# Side-chain changes in a minibinder against a DNA/RNA non-specific endonuclease

The target was a DNA/RNA non-specific endonuclease from Pseudomonadota. Its site combined a strand available for backbone pairing, a largely hydrophobic helical surface and the adjoining loops.

Target sequence: MVCSPIVSRGAAGQPLRATATITAAGLGTGTTTNASSRAWARLLGYPTDDAGHIPGKLLGGSGGKDGVFPQLPGINRGLFRDFEGRVAAYVNRAGSADVDIQFVYGNGGTRPTQIIYDVFQYGKNYG

Starting minibinder, 73 residues: ELEADLDPLGGRVVAFTYSFRRPDGSLRERMVLFDPPLSRPSEAEIRRAFEESVRRHAGPERARRYRLRLRRR

Predicted complex (target, then binder):
């Protein structure tokens, strides 16, 4: 099952907040970015940015224009990906989790300067 | 116990990650990520930024319960 996040957007199309339920069935179902979505992300951010997924490709995120945002490649391919790998591991064990991703911008900006990424884990561990 | 991750590119701070248990037993984990990373912050600056993040999003009472543990990645 492909992840279908609810994304609110600013006037330039930049994401403001994305919420989704991540399921075990949806893990690994994300789609790659394309030239259009990469160009659009770079228009919003730096020319050297990656088009990062919302949520991550591993978590089922779409790589199309409506599923990406500009992000430094080192962060996108490093700590951000690592964090989402931990989310996927939890989802694989527990079946699902909810995520709530908030994007913070500078005054007049279209490139996020902070991301506040919440993961809600409802399952209990039984001995 | 709460952790701050360090950017591997020269000790800059890429993110804070922390969690708290809700009364119903569920867990909320939050990552506050900076892009670009915070440049060369001191341990005191990291602690101050972390405490403010917890206070803003989890409330002052829970801010007093959390302890920052720095972890290099």
């Amino acid at each position: 099952m492909v992840c279908s996040p609810i994304v609110s957007r600013g006037a330039a199309g930049q994401p403001l907040r994305a919420t989704a339920t991540i399921t075990a069935a949806g893990l690994g179902t994300g789609t790659t970015t394309n030239a259009s979505s990469r160009a659009w992300a770079r228009l919003l951010g730096y020319p050297t940015d990656d088009a990062g997924h919302i949520p991550g490709k591993l978590l089922g995120g779409s790589g199309g224009k409506d599923g990406v945002f500009p992000q430094l490649p080192g962060i996108n391919r490093g700590l951000f990906r690592d964090f989402e790998g931990r989310v996927a591991a939890y989802v694989n064990r527990a079946g699902s989790a909810d995520v709530d991703i908030q994007f913070v911008y500078g005054n007049g900006g279209t490139r996020p300067t902070q991301i506040i990424y919440d993961v809600f884990q409802y399952g209990k561990n039984y001995g | 116990e709460l952790e701050a991750d360090l950017d591997p590119l020269g000790g800059r701070v890429v993110a804070f990650t922390y969690s708290f248990r809700r009364p119903d037993g569920s867990l909320r984990e939050r990552m506050v990520l900076f892009d670009p990373p915070l440049s060369r912050p001191s341990e005191a600056e990291i602690r101050r930024a972390f405490e403010e993040s917890v206070r803003r999003h989890a409330g002052p009472e829970r801010a007093r319960r959390y302890r920052l543990r720095l972890r290099r990645r």

None of these binders was made or assayed, and all structures and binding effects were computed.

In the starting model, the binder's third strand and the loop after it ran antiparallel to the target strand. Binder L27, E29, M31, L33 and D35 formed backbone hydrogen bonds with target Q121, V119, Y117, I115 and T113, respectively. Each candidate was built from, and compared with, the best design up to that point, called the working design.

## 1. Candidate L33->E

Binder L33 lay against target I75 and F80, besides pairing with I115. Applied to this binder, L33->E was predicted to be detrimental to binding. The glutamate kept the backbone bond and touched target I75 and I115 but lost F80, while binder P37 left target I75. Placing a charge among hydrophobic side chains probably carried a desolvation cost.

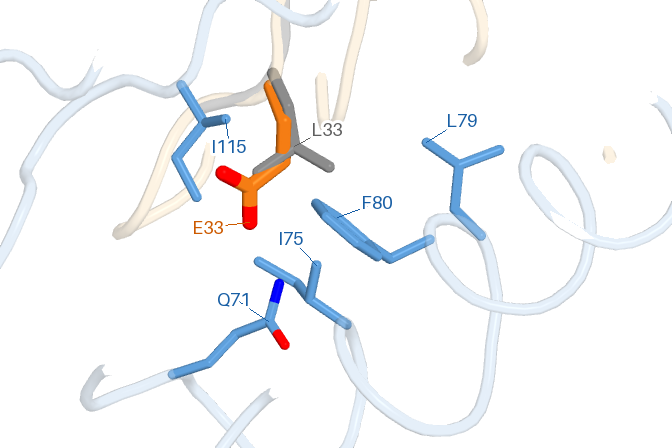
L33->E, with the old side chain in gray, the new one in orange, and target residues including I75, F80 and I115 in blue. Each close-up shows one of several predicted models, with close polar atoms joined by dashes; the text follows the consensus of the predictions, so the two can differ.

## 2. Candidate L33->K

L33->K put the opposite charge in place of the leucine beside target I75 and F80. The result was a looser predicted binder than the working design. Lysine retained those contacts and hydrogen-bonded to target Q71, N76 and Y117, although binder V14 lost target L79. The new bonds apparently did not repay the burial of a charge, and both substitutions suggested a preference for a nonpolar residue here.

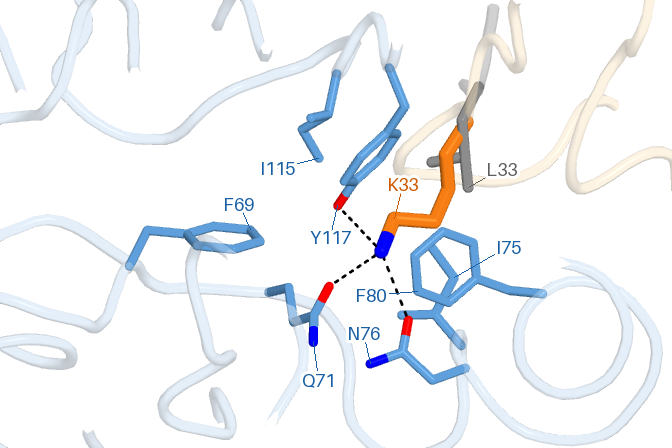
L33->K among target Q71, I75, N76, F80 and Y117.

## 3. Candidate E29->M, P37->R

Binder E29 rested on target F83, and binder P37 on target I75. With E29->M and P37->R, the modelled hold on the target loosened. Methionine touched target F83, V87 and V119, and arginine reached target Y46, L72 and T48. However, binder L27 lost its backbone bond to target Q121, so fraying of the paired strands may have outweighed the added contacts.

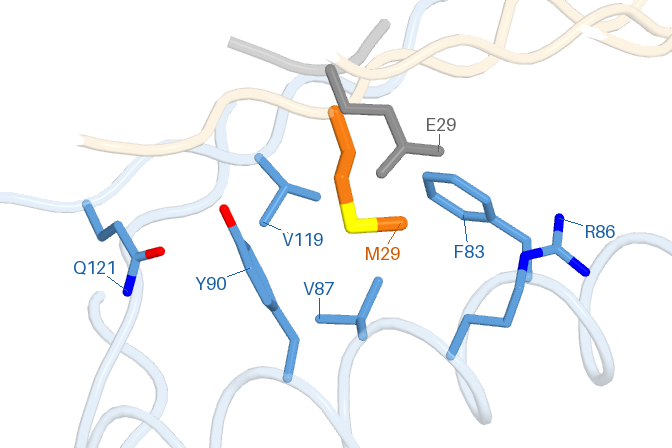
E29->M beside target F83, V87 and V119.

## 4. Candidate R56->E

Binder R56, in the helix, had no consistent contact with the target. The charge reversal R56->E was predicted to be neutral for binding and was not retained. Glutamate also found no partner, presumably lying too far from the site to matter.

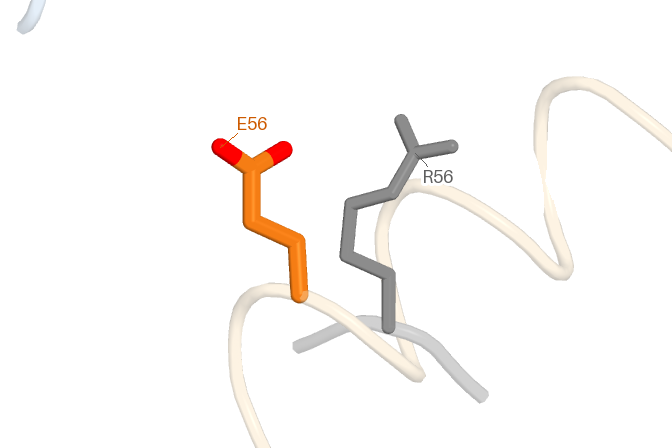
R56->E, with no target residue near enough to draw.

## 5. Candidate A58->V

A58->V enlarged another helix residue that lacked a stable target contact. This candidate was predicted to bind about as tightly as the working design, which stayed in place. Valine remained off the interface. Binder H57 met target I116 and binder R73 formed a salt bridge with target D82, without evident benefit.

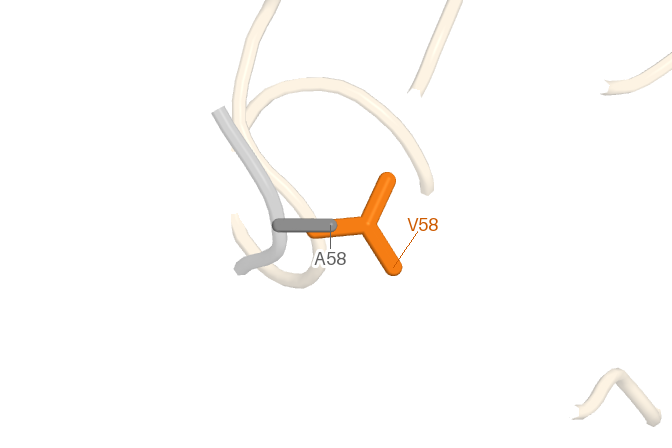
A58->V, with no target residue in range.

## 6. Candidate M31->L, P36->H

Binder M31 nestled among target F80, F83 and Y117, whereas binder P36 only grazed target Y46, L72 and R111. With M31->L and P36->H, the predicted hold loosened greatly. The binder could not be placed reliably, leaving no contacts to interpret. Branched leucine may have fitted the aromatic cluster less well than flexible methionine, or the loop may have needed proline's rigidity.

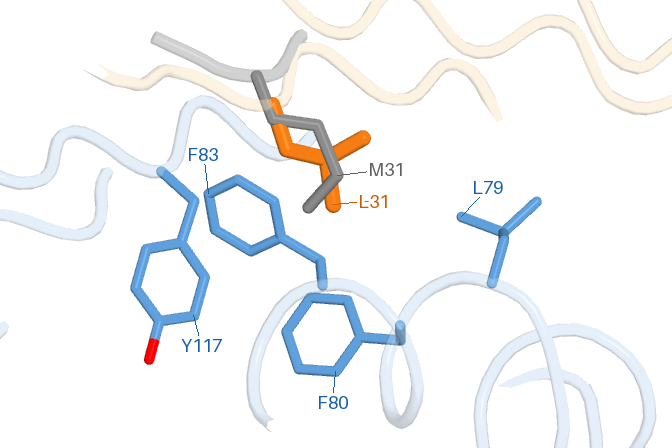
M31->L with target L79, F80, F83 and Y117.

## 7. Candidate R28->L, V32->P

Binder R28 formed a salt bridge with target D118 and leaned on F120, while binder V32 brushed target Q114, I115 and I116. Together, R28->L and V32->P were predicted to be severely detrimental to binding. No dependable complex emerged. Proline lacks a backbone amide hydrogen and could have distorted the pairing strand, but losing the arginine may also have contributed.

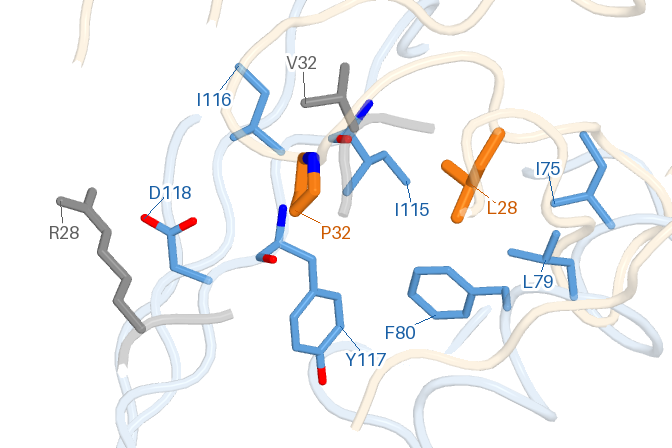
V32->P and R28->L laid onto the earlier design's pose, near target I115, I116, Y117 and D118.

## 8. Candidate L27->E, F34->T

L27->E and F34->T altered opposite ends of the pairing strand, where the leucine had bonded to and touched target Q121 and the phenylalanine had covered target Q114. The result was a far looser predicted binder than the working design. Its position on the target was uncertain. Both changes removed hydrophobic surface, a plausible cause that no contacts could confirm.

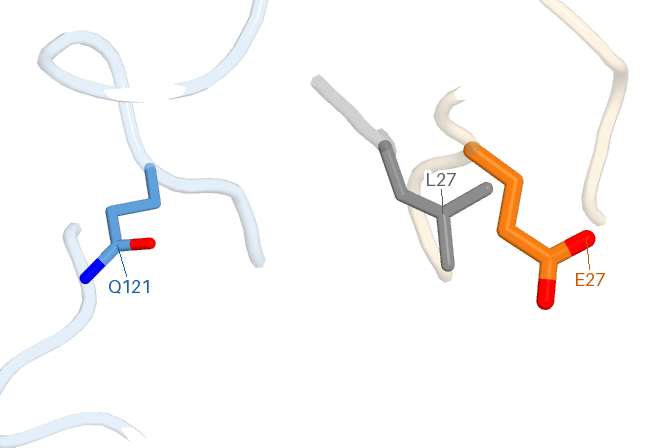
L27->E next to target Q121.

## 9. Candidate V14->P, R28->L

Binder V14, in the second strand, touched target I75 and L79, and binder R28 engaged target D118 and F120. With V14->P and R28->L, the computed hold loosened. Proline kept only target L79. Leucine stayed against both its neighbours but could not form the salt bridge, and binder H57 gained a hydrogen bond to target D118. Either strand distortion or the missing arginine could have been responsible.

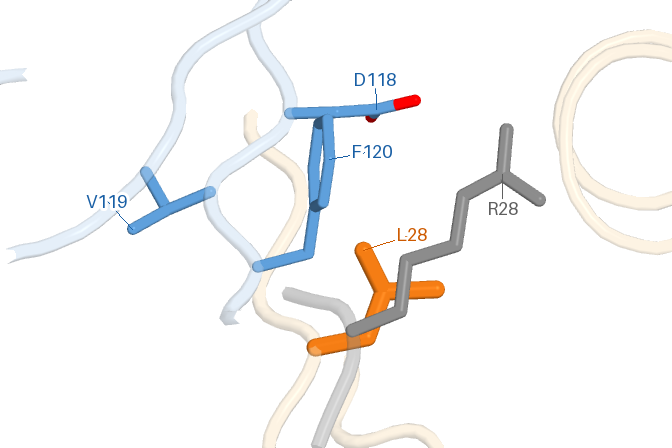
R28->L alongside target D118, V119 and F120.

## 10. Candidate S26->Y, D35->Y

Binder S26 touched target Y122. Binder D35 formed a salt bridge with target R111, hydrogen-bonded to the L72 backbone and contacted I75. Applied jointly, S26->Y and D35->Y were predicted to impair binding. Binder Y26 shifted to target Y126, and binder Y35 bonded to target Q71 but gave up the salt bridge. The backbone bond from binder L27 to target Q121 also vanished, suggesting poorer anchoring at both ends of the strand.

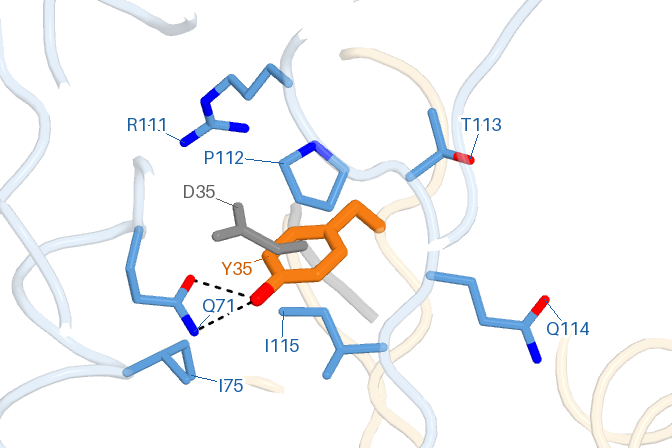
D35->Y amid target Q71, R111, T113 and I115.

## 11. Candidate F34->Y, P37->R

F34->Y and P37->R replaced residues that touched target Q114 and I75, respectively. The result was a tighter predicted binder than the working design, and both changes were carried forward. Tyrosine stayed on target Q114 and arginine lay against target Y46. Binder L33, D35 and P36 gained contacts with target L79, T113 and L72, respectively, although binder V14 disengaged and D35 lost its bond to target L72. The strand end and loop may have settled more closely. Neither change could be credited alone, particularly as P37->R had also appeared in the unfavorable candidate 3.

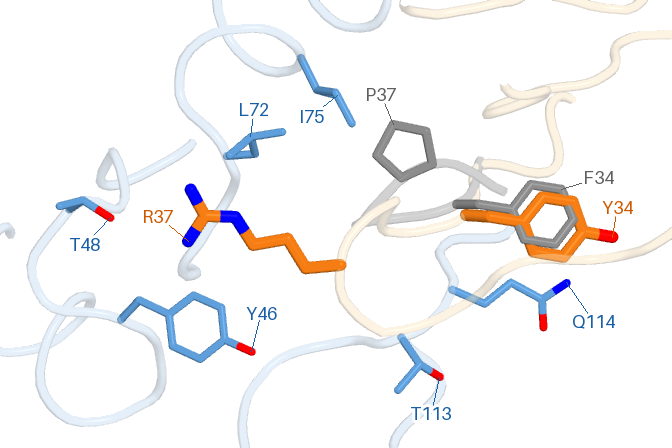
F34->Y and P37->R with target Y46, L72, T113 and Q114.

## 12. Candidate R28->L

In the new working design, binder R28 contacted target F120. With R28->L alone, the modelled hold loosened sharply. No reliable binding arrangement was found. This isolated the arginine's importance, but because its salt bridge to target D118 was not evident in this working design, its long reach or general charge may have mattered as well.

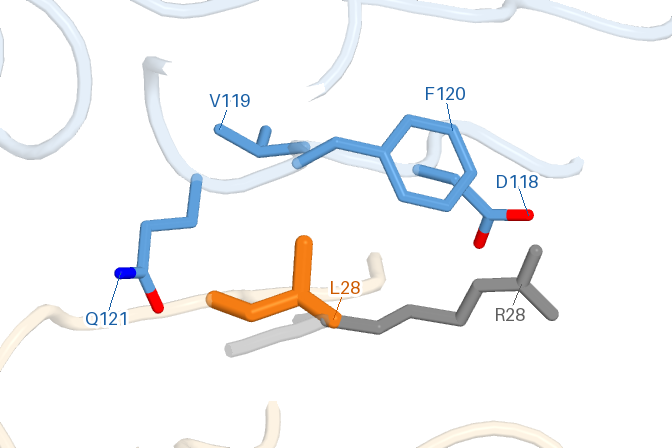
R28->L near target D118, F120 and Q121.

## 13. Candidate E3->L

Binder E3, in the first strand, made no lasting contact with the target. E3->L was predicted to be strongly beneficial for binding and joined the working design. Leucine likewise stayed clear of the target. Binder A15 lost target L79, and binder R71 approached the similarly charged target R86, so the contacts did not explain the gain. Leucine suits strands better than glutamate and may have stabilized the binder's own fold.

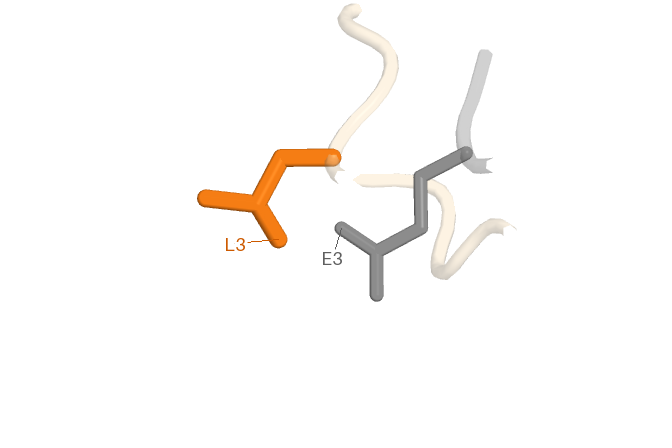
E3->L, with no target residue close enough to show.

## 14. Candidate V13->P, S39->V

V13->P altered a second-strand residue with no regular target partner, and S39->V a loop residue touching target T113. The result was a much looser predicted binder than the working design. Proline made no contact and valine preserved the existing one, but binder D7 and L9 lost their contacts with target L79 and I75. Proline may have disturbed the binder's sheet, though its effect was not isolated.

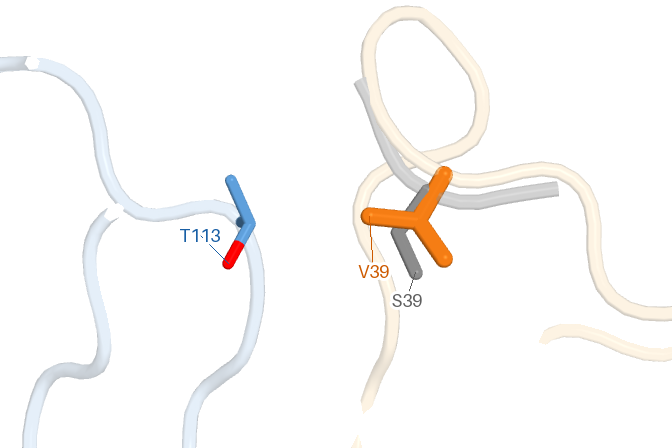
S39->V beside target T113.

## 15. Candidate R12->Q, L38->E

Binder R12 had no persistent target contact, while binder L38 rested against target R111 and T113. With R12->Q and L38->E, the predicted hold was essentially unchanged, and neither was kept. Glutamine remained off the interface, and glutamate added a salt bridge to target R111 and a hydrogen bond to Y46. These gains may merely have offset desolvation and the contacts lost by binder D35 and P36.

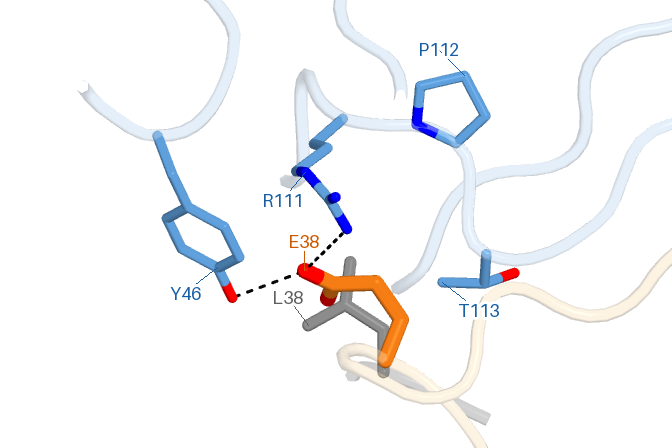
L38->E with target Y46, R111 and T113.

## 16. Candidate L9->I, R28->L

Binder L9 touched target I75, and binder R28 again had both the salt bridge to target D118 and the F120 contact. Applied to this binder, L9->I and R28->L were predicted to be highly detrimental to binding. Both new residues kept their neighbours, but the salt bridge disappeared and binder D7 left target L79. Given candidate 12, losing the arginine was the likelier cause.

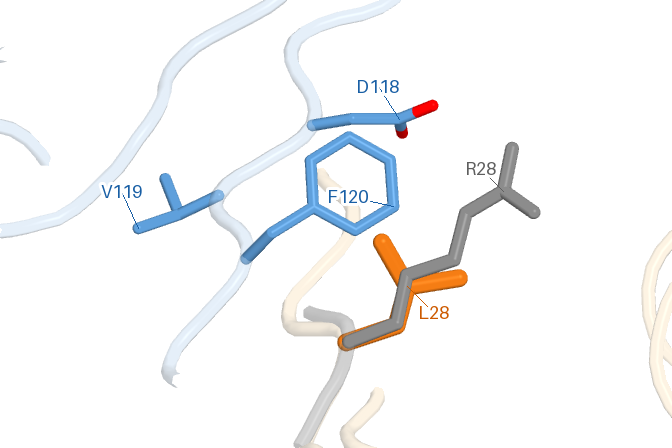
R28->L against target D118, V119 and F120.

## What the predictions favored

The best design was candidate 13, which carried E3->L, F34->Y and P37->R. It was predicted to bind far better than the start, with a confidently modelled interface.

Final sequence: ELLADLDPLGGRVVAFTYSFRRPDGSLRERMVLYDPRLSRPSEAEIRRAFEESVRRHAGPERARRYRLRLRRR

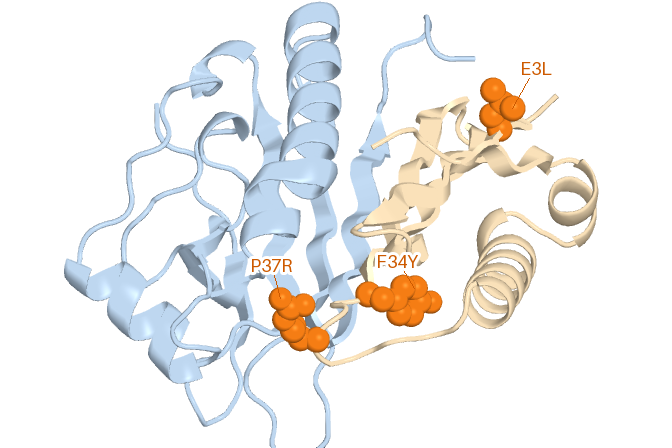
The final complex, with the target in pale blue, the binder in pale orange and side chains that differ from the start as orange spheres.

The predictions favored a binder whose residues 27 to 35 paired without interruption along target Q121 to T113. On one face of that strand, nonpolar M31 and L33 covered target I75, L79, F80, F83 and Y117. On the other, R28 and R30 complemented target D118, with R28 also lying on target F120. Acidic D35 met target R111, and Y34 and R37 were favored as a pair, against target Q114 and Y46. Away from the interface, leucine was much preferred to glutamate at binder position 3.

The clearest changes to avoid were a charge at binder position 33 and leucine in place of R28. Prolines introduced into strands, and replacements of binder L27, M31 or D35, also accompanied weaker predicted binding, though only in combined changes. Extra hydrogen bonds or salt bridges did not reliably improve the prediction.